Researcher: The target is a cyclin C-terminal domain-containing protein from Mesangiospermae: MYMFIVRYLKAAMGNKELENMAFFYAELALVQYSMLVYYPSMTAAAAVYAARCSLGVNPLWSDILEYHTGLAEPQLLDCARRLMSLHSMAPESKQKAVYRKYSNPKLGAVALYSPDKKLLLV

The starting binder is a nanobody, numbered sequentially along its chain: QVQLVESGGGLVQAEGSLRLSCLVSGDVFSEAVLGWYRQAPGKQREFVARIFSNGTTLYADSVRGRFTISKDNSKKTLYLQMGSLQPEDTAVYYCRLNYYGNYWGQGTQVTVSS

Predicted structure:
Amino acid sequence: MYMFIVRYLKAAMGNKELENMAFFYAELALVQYSMLVYYPSMTAAAAVYAARCSLGVNPLWSDILEYHTGLAEPQLLDCARRLMSLHSMAPESKQKAVYRKYSNPKLGAVALYSPDKKLLLV
Amino acid sequence: QVQLVESGGGLVQAEGSLRLSCLVSGDVFSEAVLGWYRQAPGKQREFVARIFSNGTTLYADSVRGRFTISKDNSKKTLYLQMGSLQPEDTAVYYCRLNYYGNYWGQGTQVTVSS
């Protein structure tokens, strides 16, 4: 998963804030047994997409990202919605280690952003 | 509808100080992630400072120790106190609000003369 995220962020010329946000979503997924139904490359692409949604980076999905991932935006939506749901529940989760880690200023405090409301509404 | 209006920019001598304000309309101010960005002529817009709803602050390395971000929830106003200003700080300064989307102000010009 990590190698896919690094590859996709390099392709999209992502900044440090986007990188931290994408890894936050990826780590949320790693502690969830239910996320094992997705290939690591799918989860990585969805993490980048979810990060762009929450940070308001447009376009949410580009031709470059589709080329490098092999995935169009509609193919990501199920996985990305699950990641966003994990973010929305993270402050009240019994396992807060990932939320606390990414609430740290050293990682840009990216967990403290609001989850993307539009992605959660399906 | 969220609207952001920056003020407080102007011309200042090097080593001087300015305080920028950003007035926010709407009820989401206290819950939002707020920040300042700047754009110098011929450059890309860059991050300056951010404050989260819990009070956590972040600064770009170039301004740490010189600039202070703060907010007043009752006035729905975001502030940037800028000290020890240098000509390299000359830019249009933008207020940003993130609350289930991004909102930007129109910007305020800061010019630092040598």

Modeller: All structures and binding changes here are computed predictions, not laboratory measurements.

Researcher: The first trial mutates the binder from F to W at position 52 and Y to A at position 99. Good or bad for binding?

Modeller: Very bad, in the prediction. F52, in CDR2, rests against the target's A109, L112 and Y113, while Y99, in CDR3, only grazes target S114. The variant has no reliable pose. Tryptophan may be too bulky, but the paired mutations can't be separated. The starting design remains the reference, our best so far.

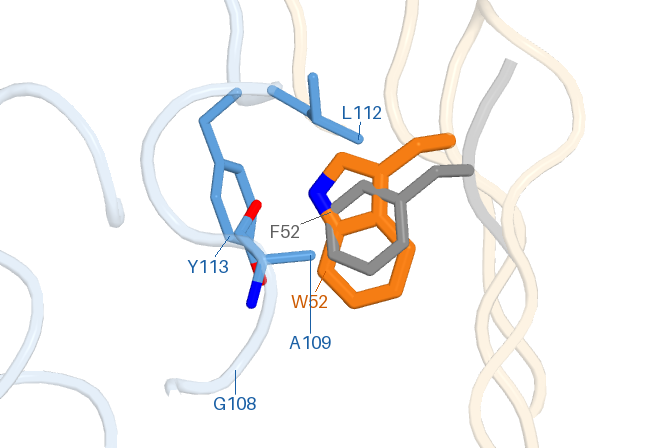
F to W at position 52 beside target A109, L112 and Y113, with the old side chain gray, the new one orange and target residues blue. In every panel, a dashed line is a polar contact in that particular model; the description keeps to bonds found in a majority of the models.

Researcher: Does R to Y at position 50 give better affinity than the reference has?

Modeller: No, far poorer predicted affinity. R50, in CDR2, forms a salt bridge with target E17 and a hydrogen bond to target Y113. Tyrosine lacks the positive charge, which may be why the binder can't be placed with confidence.

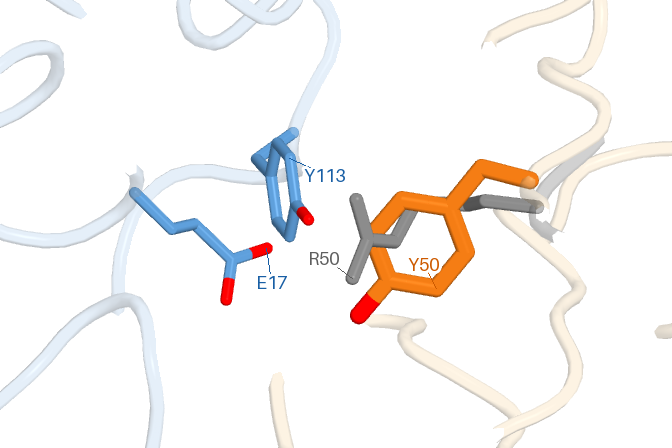
R to Y at position 50, with target E17 and Y113.

Researcher: Any binding penalty from F to L at position 52?

Modeller: Yes, a large predicted penalty, and no dependable pose. Leucine is still hydrophobic, so the target patch of A109, L112 and Y113 seems to need something more specific, perhaps phenylalanine's flat ring.

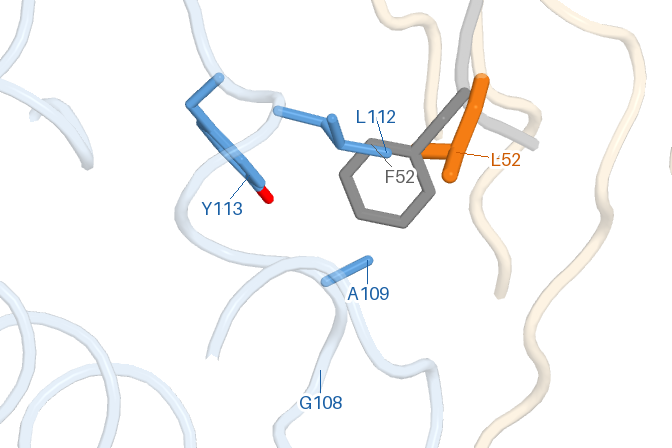
F to L at position 52, with target A109, L112 and Y113.

Researcher: Good or bad for binding: N to V at position 98, in CDR3?

Modeller: Good, as modelled. N98 hydrogen-bonds to the backbone of target S54 and leans on target Y113. Valine keeps only the packing, and the binder's R96 also loses its hydrogen bond to Y113. A nonpolar neighbour may suit that ring, but the contacts don't really explain the gain. V98 joins the reference.

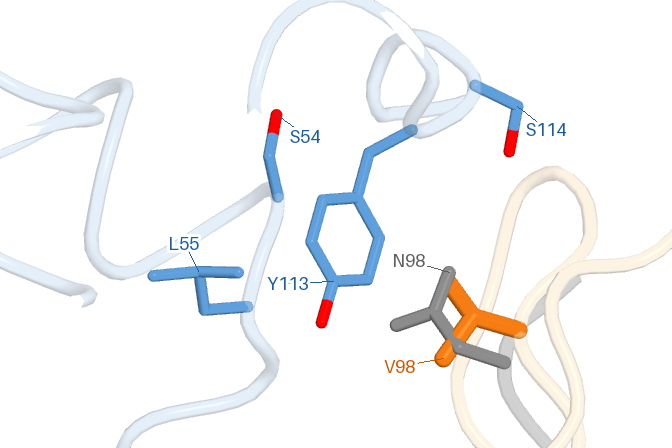
N to V at position 98, with target S54, L55 and Y113.

Researcher: Do L to S at position 58 and Y to A at position 100 improve affinity?

Modeller: No, it is predicted to be much poorer. L58, in CDR2, covers P105 and G108 in a target loop, whereas serine makes no lasting contact. Y100, in CDR3, lies along target S114, P115 and K117, with its backbone bonded to S114; alanine touches D116 instead. The binder's R96 trades its bond to target L55 for a salt bridge with E17, and its V98 and Y99 gain packing. Lost hydrophobic cover may outweigh those gains, though neither mutation is isolated.

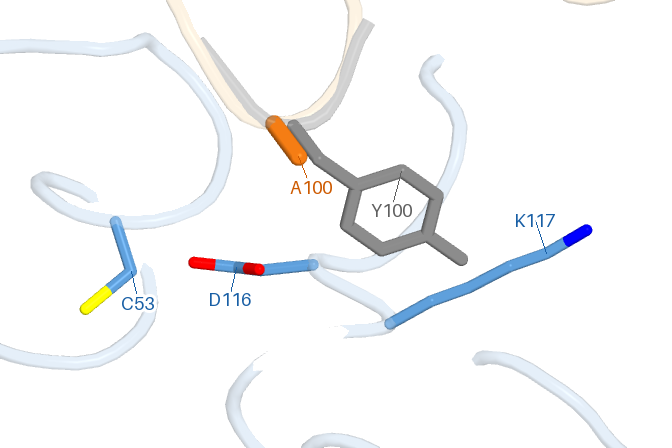
Y to A at position 100, with target D116 and K117 and the old binder laid onto the new pose.

Researcher: Any penalty from V to I at position 33, in CDR1?

Modeller: Yes, a heavy computed penalty. V33 sits against target Y113, and with isoleucine no convincing pose emerges. It adds just one carbon, which suggests there is little spare room.

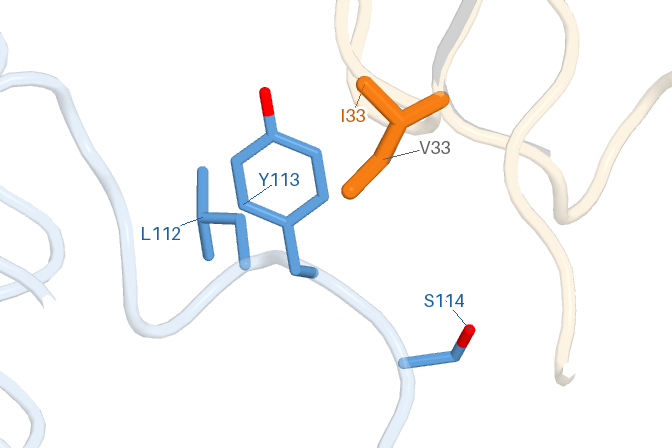
V to I at position 33, laid onto the earlier pose, with target L112, Y113 and S114.

Researcher: Good or bad: V to I at position 33 together with L to A at position 58?

Modeller: Very bad, by prediction, and the pose is again uncertain. Alanine would offer less cover for target P105 and G108, but I33 alone already causes a large drop, so this says little about position 58.

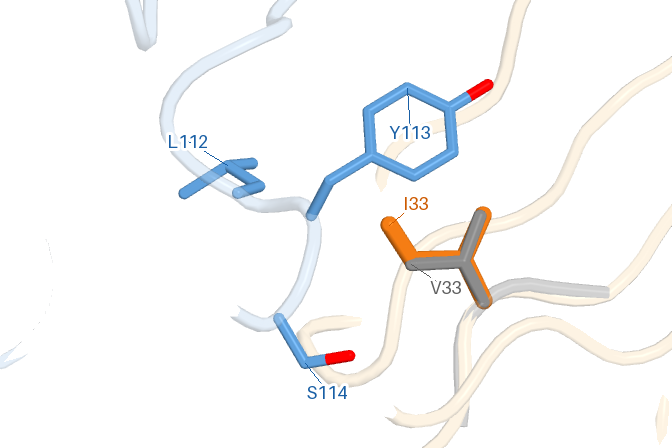
V to I at position 33, laid onto the earlier pose of the binder, near target L112, Y113 and S114.

Researcher: Does N to F at position 102, in CDR3, beat the reference's affinity?

Modeller: No, its expected affinity is poorer. N102 touches target G56, and phenylalanine spreads across S54, L55 and G56. Meanwhile the binder's R96 regains its hydrogen bond to target Y113 but loses the one to the L55 backbone. The ring may disturb polar pairing at this helix end, despite its wider contact.

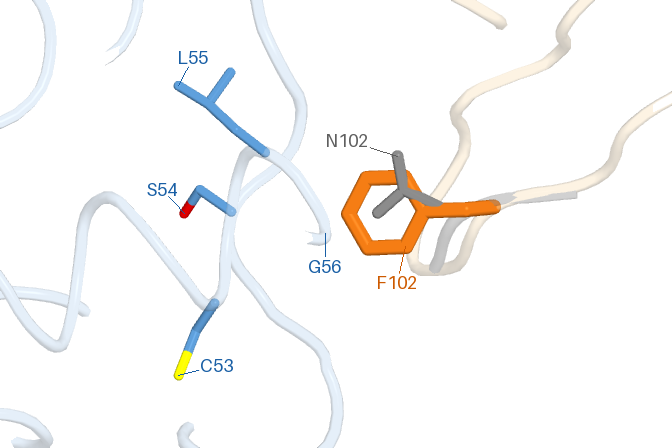
N to F at position 102, with target S54, L55 and G56.

Researcher: Any penalty from V to L at position 33?

Modeller: Yes, a large one in the prediction, with no trustworthy pose. Leucine branches differently from isoleucine, yet both fare badly, so size looks like the problem beside target Y113.

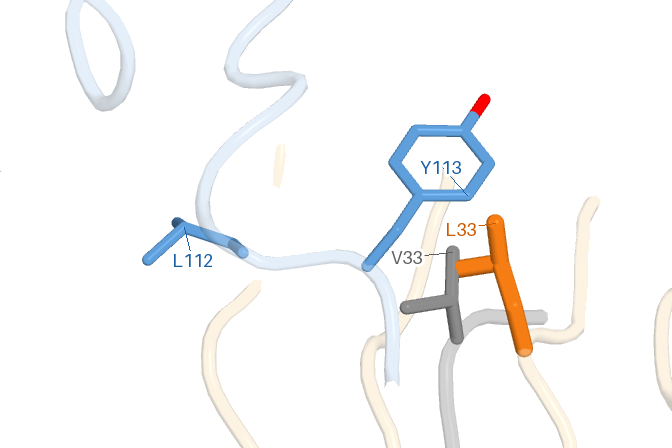
V to L at position 33, with target L112 and Y113.

Researcher: Good or bad: S to A at position 53 with Y to S at position 100?

Modeller: Good for predicted binding. Position 53, in CDR2, has no persistent target contact either way. Position 100 gives up tyrosine's hold on target S114, P115 and K117. Serine hydrogen-bonds to target D116 and the K117 backbone, and nestles against K118, bonding to it through its own backbone. A small polar residue plausibly lets CDR3 approach this charged stretch more closely.

Elsewhere, binder E31 gains a backbone hydrogen bond to target S114, binder T56 meets target L112, and binder R96 forms a salt bridge with target E17. The credit belongs to the pair, and both mutations enter the reference.

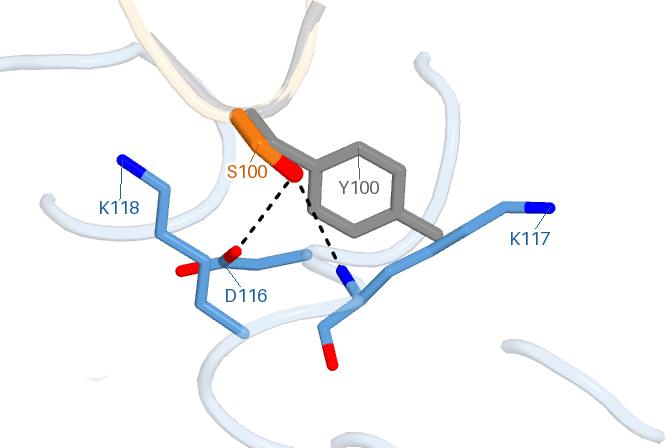
Y to S at position 100, with target D116, K117 and K118 and the old binder laid onto the new pose.

Researcher: Do R to T at position 50 and V to P at position 98 raise affinity?

Modeller: No, modelled affinity falls sharply and the pose becomes unreliable. Threonine is uncharged and probably too short to replace arginine's links to target E17 and Y113. V98 now lies against target L55 and Y113, and proline could distort CDR3 there. Either might be responsible.

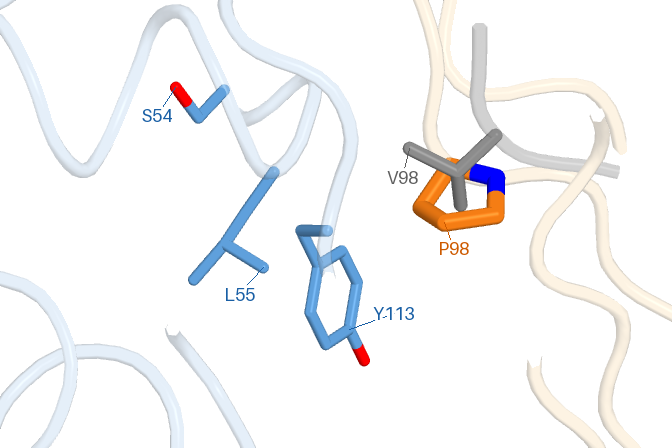
V to P at position 98, with target S54, L55 and Y113.

Researcher: Any penalty from R to K at position 50 plus L to S at position 58?

Modeller: Yes, a steep predicted penalty. Lysine keeps the salt bridge to target E17 but not the hydrogen bond to Y113, and serine again lets go of target P105 and G108. Keeping the charge doesn't protect this pair, although we can't tell which loss matters more.

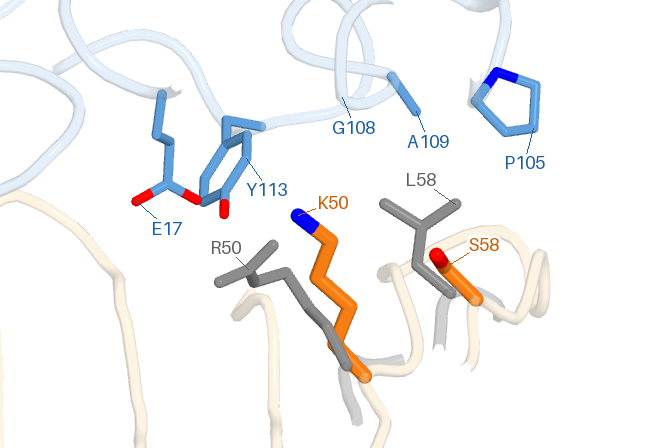
R to K at position 50 and L to S at position 58, with target E17, P105, G108 and Y113.

Researcher: Good or bad: F to Y at position 52?

Modeller: Very bad, as computed. Tyrosine keeps the packing on target A109, L112 and Y113 and adds a hydrogen bond to the G108 backbone, so the contacts don't account for the drop. Possibly the hydroxyl is costly to accommodate in a site that closely fits phenylalanine.

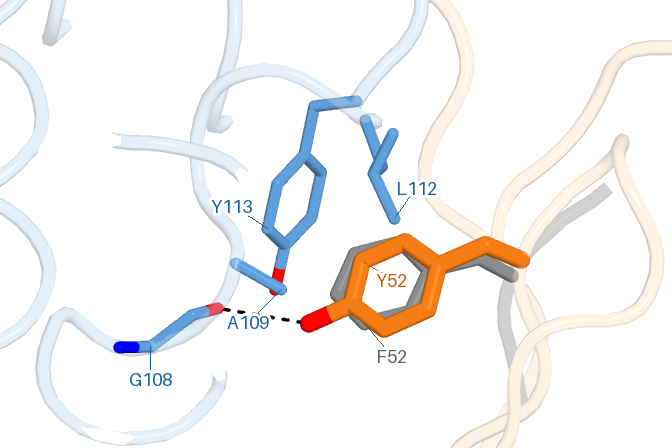
F to Y at position 52, with target G108, A109, L112 and Y113.

Researcher: Do F to L at position 52 and S to G at position 100 give better affinity?

Modeller: No, far poorer predicted affinity, and no clear placement. Glycine removes the hydroxyl that serine offers target D116 and K117. But L52 was already damaging alone, so glycine's own effect is unknown.

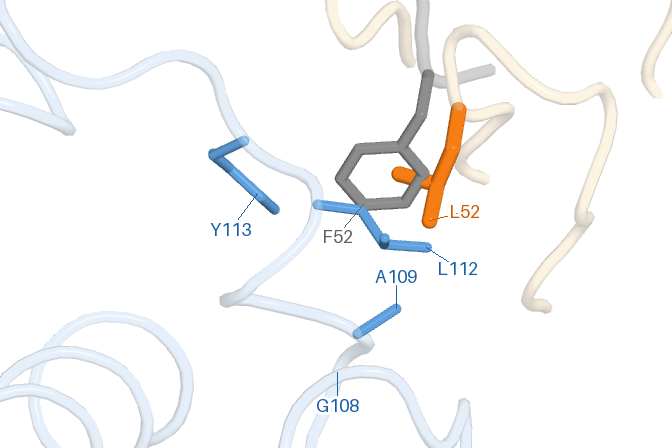
F to L at position 52, near target G108, A109, L112 and Y113.

Researcher: Any penalty from L to K at position 58 with Y to P at position 99?

Modeller: Yes, a large expected penalty, without a credible pose. Lysine would bring a charge to the uncharged target surface at P105 and G108. Proline would remove the ring that now rests on target K117 and restrict the CDR3 backbone. The blame can't be divided.

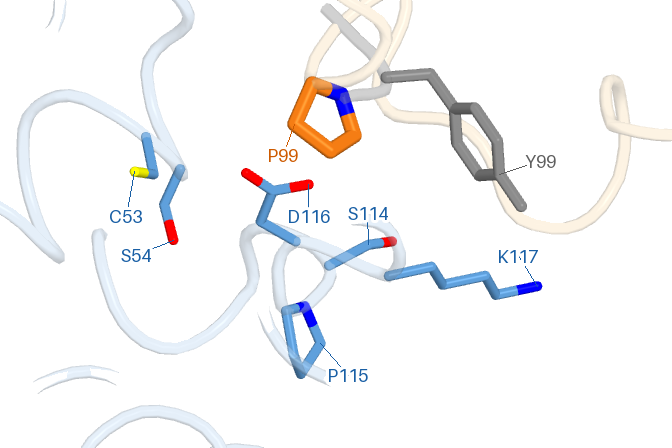
Y to P at position 99, with target S114, P115, D116 and K117.

Researcher: Good or bad: V to N at position 98?

Modeller: Good, in the prediction, so N98 returns to the reference. Valine packs against target L55 and Y113; asparagine keeps Y113 and restores the hydrogen bond to the S54 backbone. Binder R96 swaps its salt bridge with target E17 for a hydrogen bond to Y113, and binder N102 bonds to the backbone of target L55 and G56. Valine was preferred alongside S53 and Y100, so the better choice apparently depends on the rest of the binder.

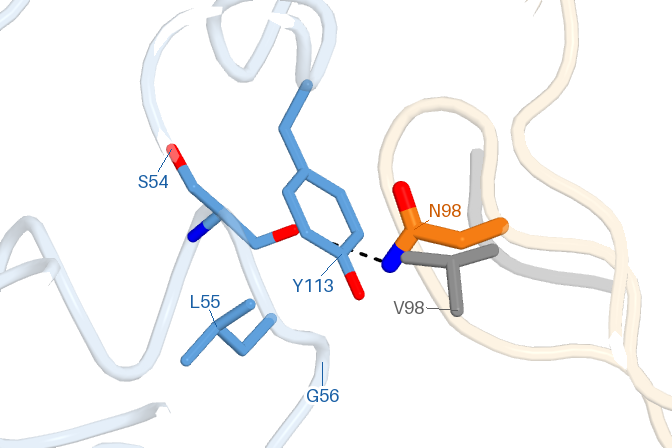
V to N at position 98, with target S54, L55, G56 and Y113.

Researcher: Does S to Y at position 100 give better affinity than the reference has?

Modeller: No, much poorer modelled affinity. Serine's hydrogen bonds to target K117 and K118 give way to tyrosine packing on S114, P115 and K117, and binder Y99 loses its contact with K117. This isolates position 100 and supports the idea that serine fits more closely. S100 stays.

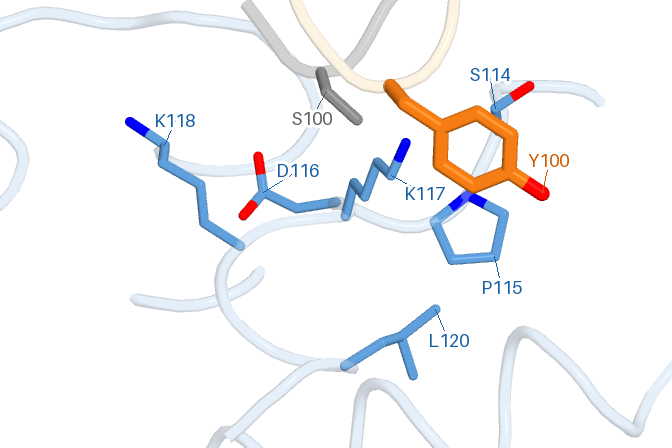
S to Y at position 100, with target S114, P115, K117 and K118.

Researcher: Which design comes out best overall?

Modeller: The one with S to A at position 53 and Y to S at position 100. It has a confident interface and is predicted to bind far better than the start: QVQLVESGGGLVQAEGSLRLSCLVSGDVFSEAVLGWYRQAPGKQREFVARIFANGTTLYADSVRGRFTISKDNSKKTLYLQMGSLQPEDTAVYYCRLNYSGNYWGQGTQVTVSS

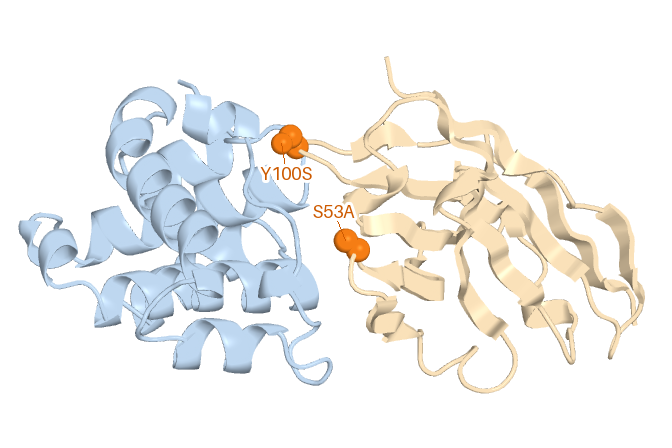
The final complex, with the target pale blue, the binder pale orange and side chains that differ from the start as orange spheres.

Researcher: What does this target want from a binder?

Modeller: The predictions favor a close fit around target Y113: a compact valine at binder position 33, phenylalanine at 52, and arginine at 50, which also pairs with target E17. They favor keeping hydrophobic L58 over target P105 and G108, though it is never changed alone.

In CDR3, the favored design offers polar groups to the backbone of target S54, L55 and G56 through R96, N98 and N102, with the preference at 98 depending on context. Binder Y99 and a small, hydrogen-bonding S100 engage target K117, and S100 also reaches K118. The value of A53 remains unresolved.

The predictions argue against enlarging position 33, replacing F52 even with similar residues, removing R50's charge, or placing aromatic bulk at 100 or 102. Proline in CDR3 is also suspect, though it appears only in paired mutations.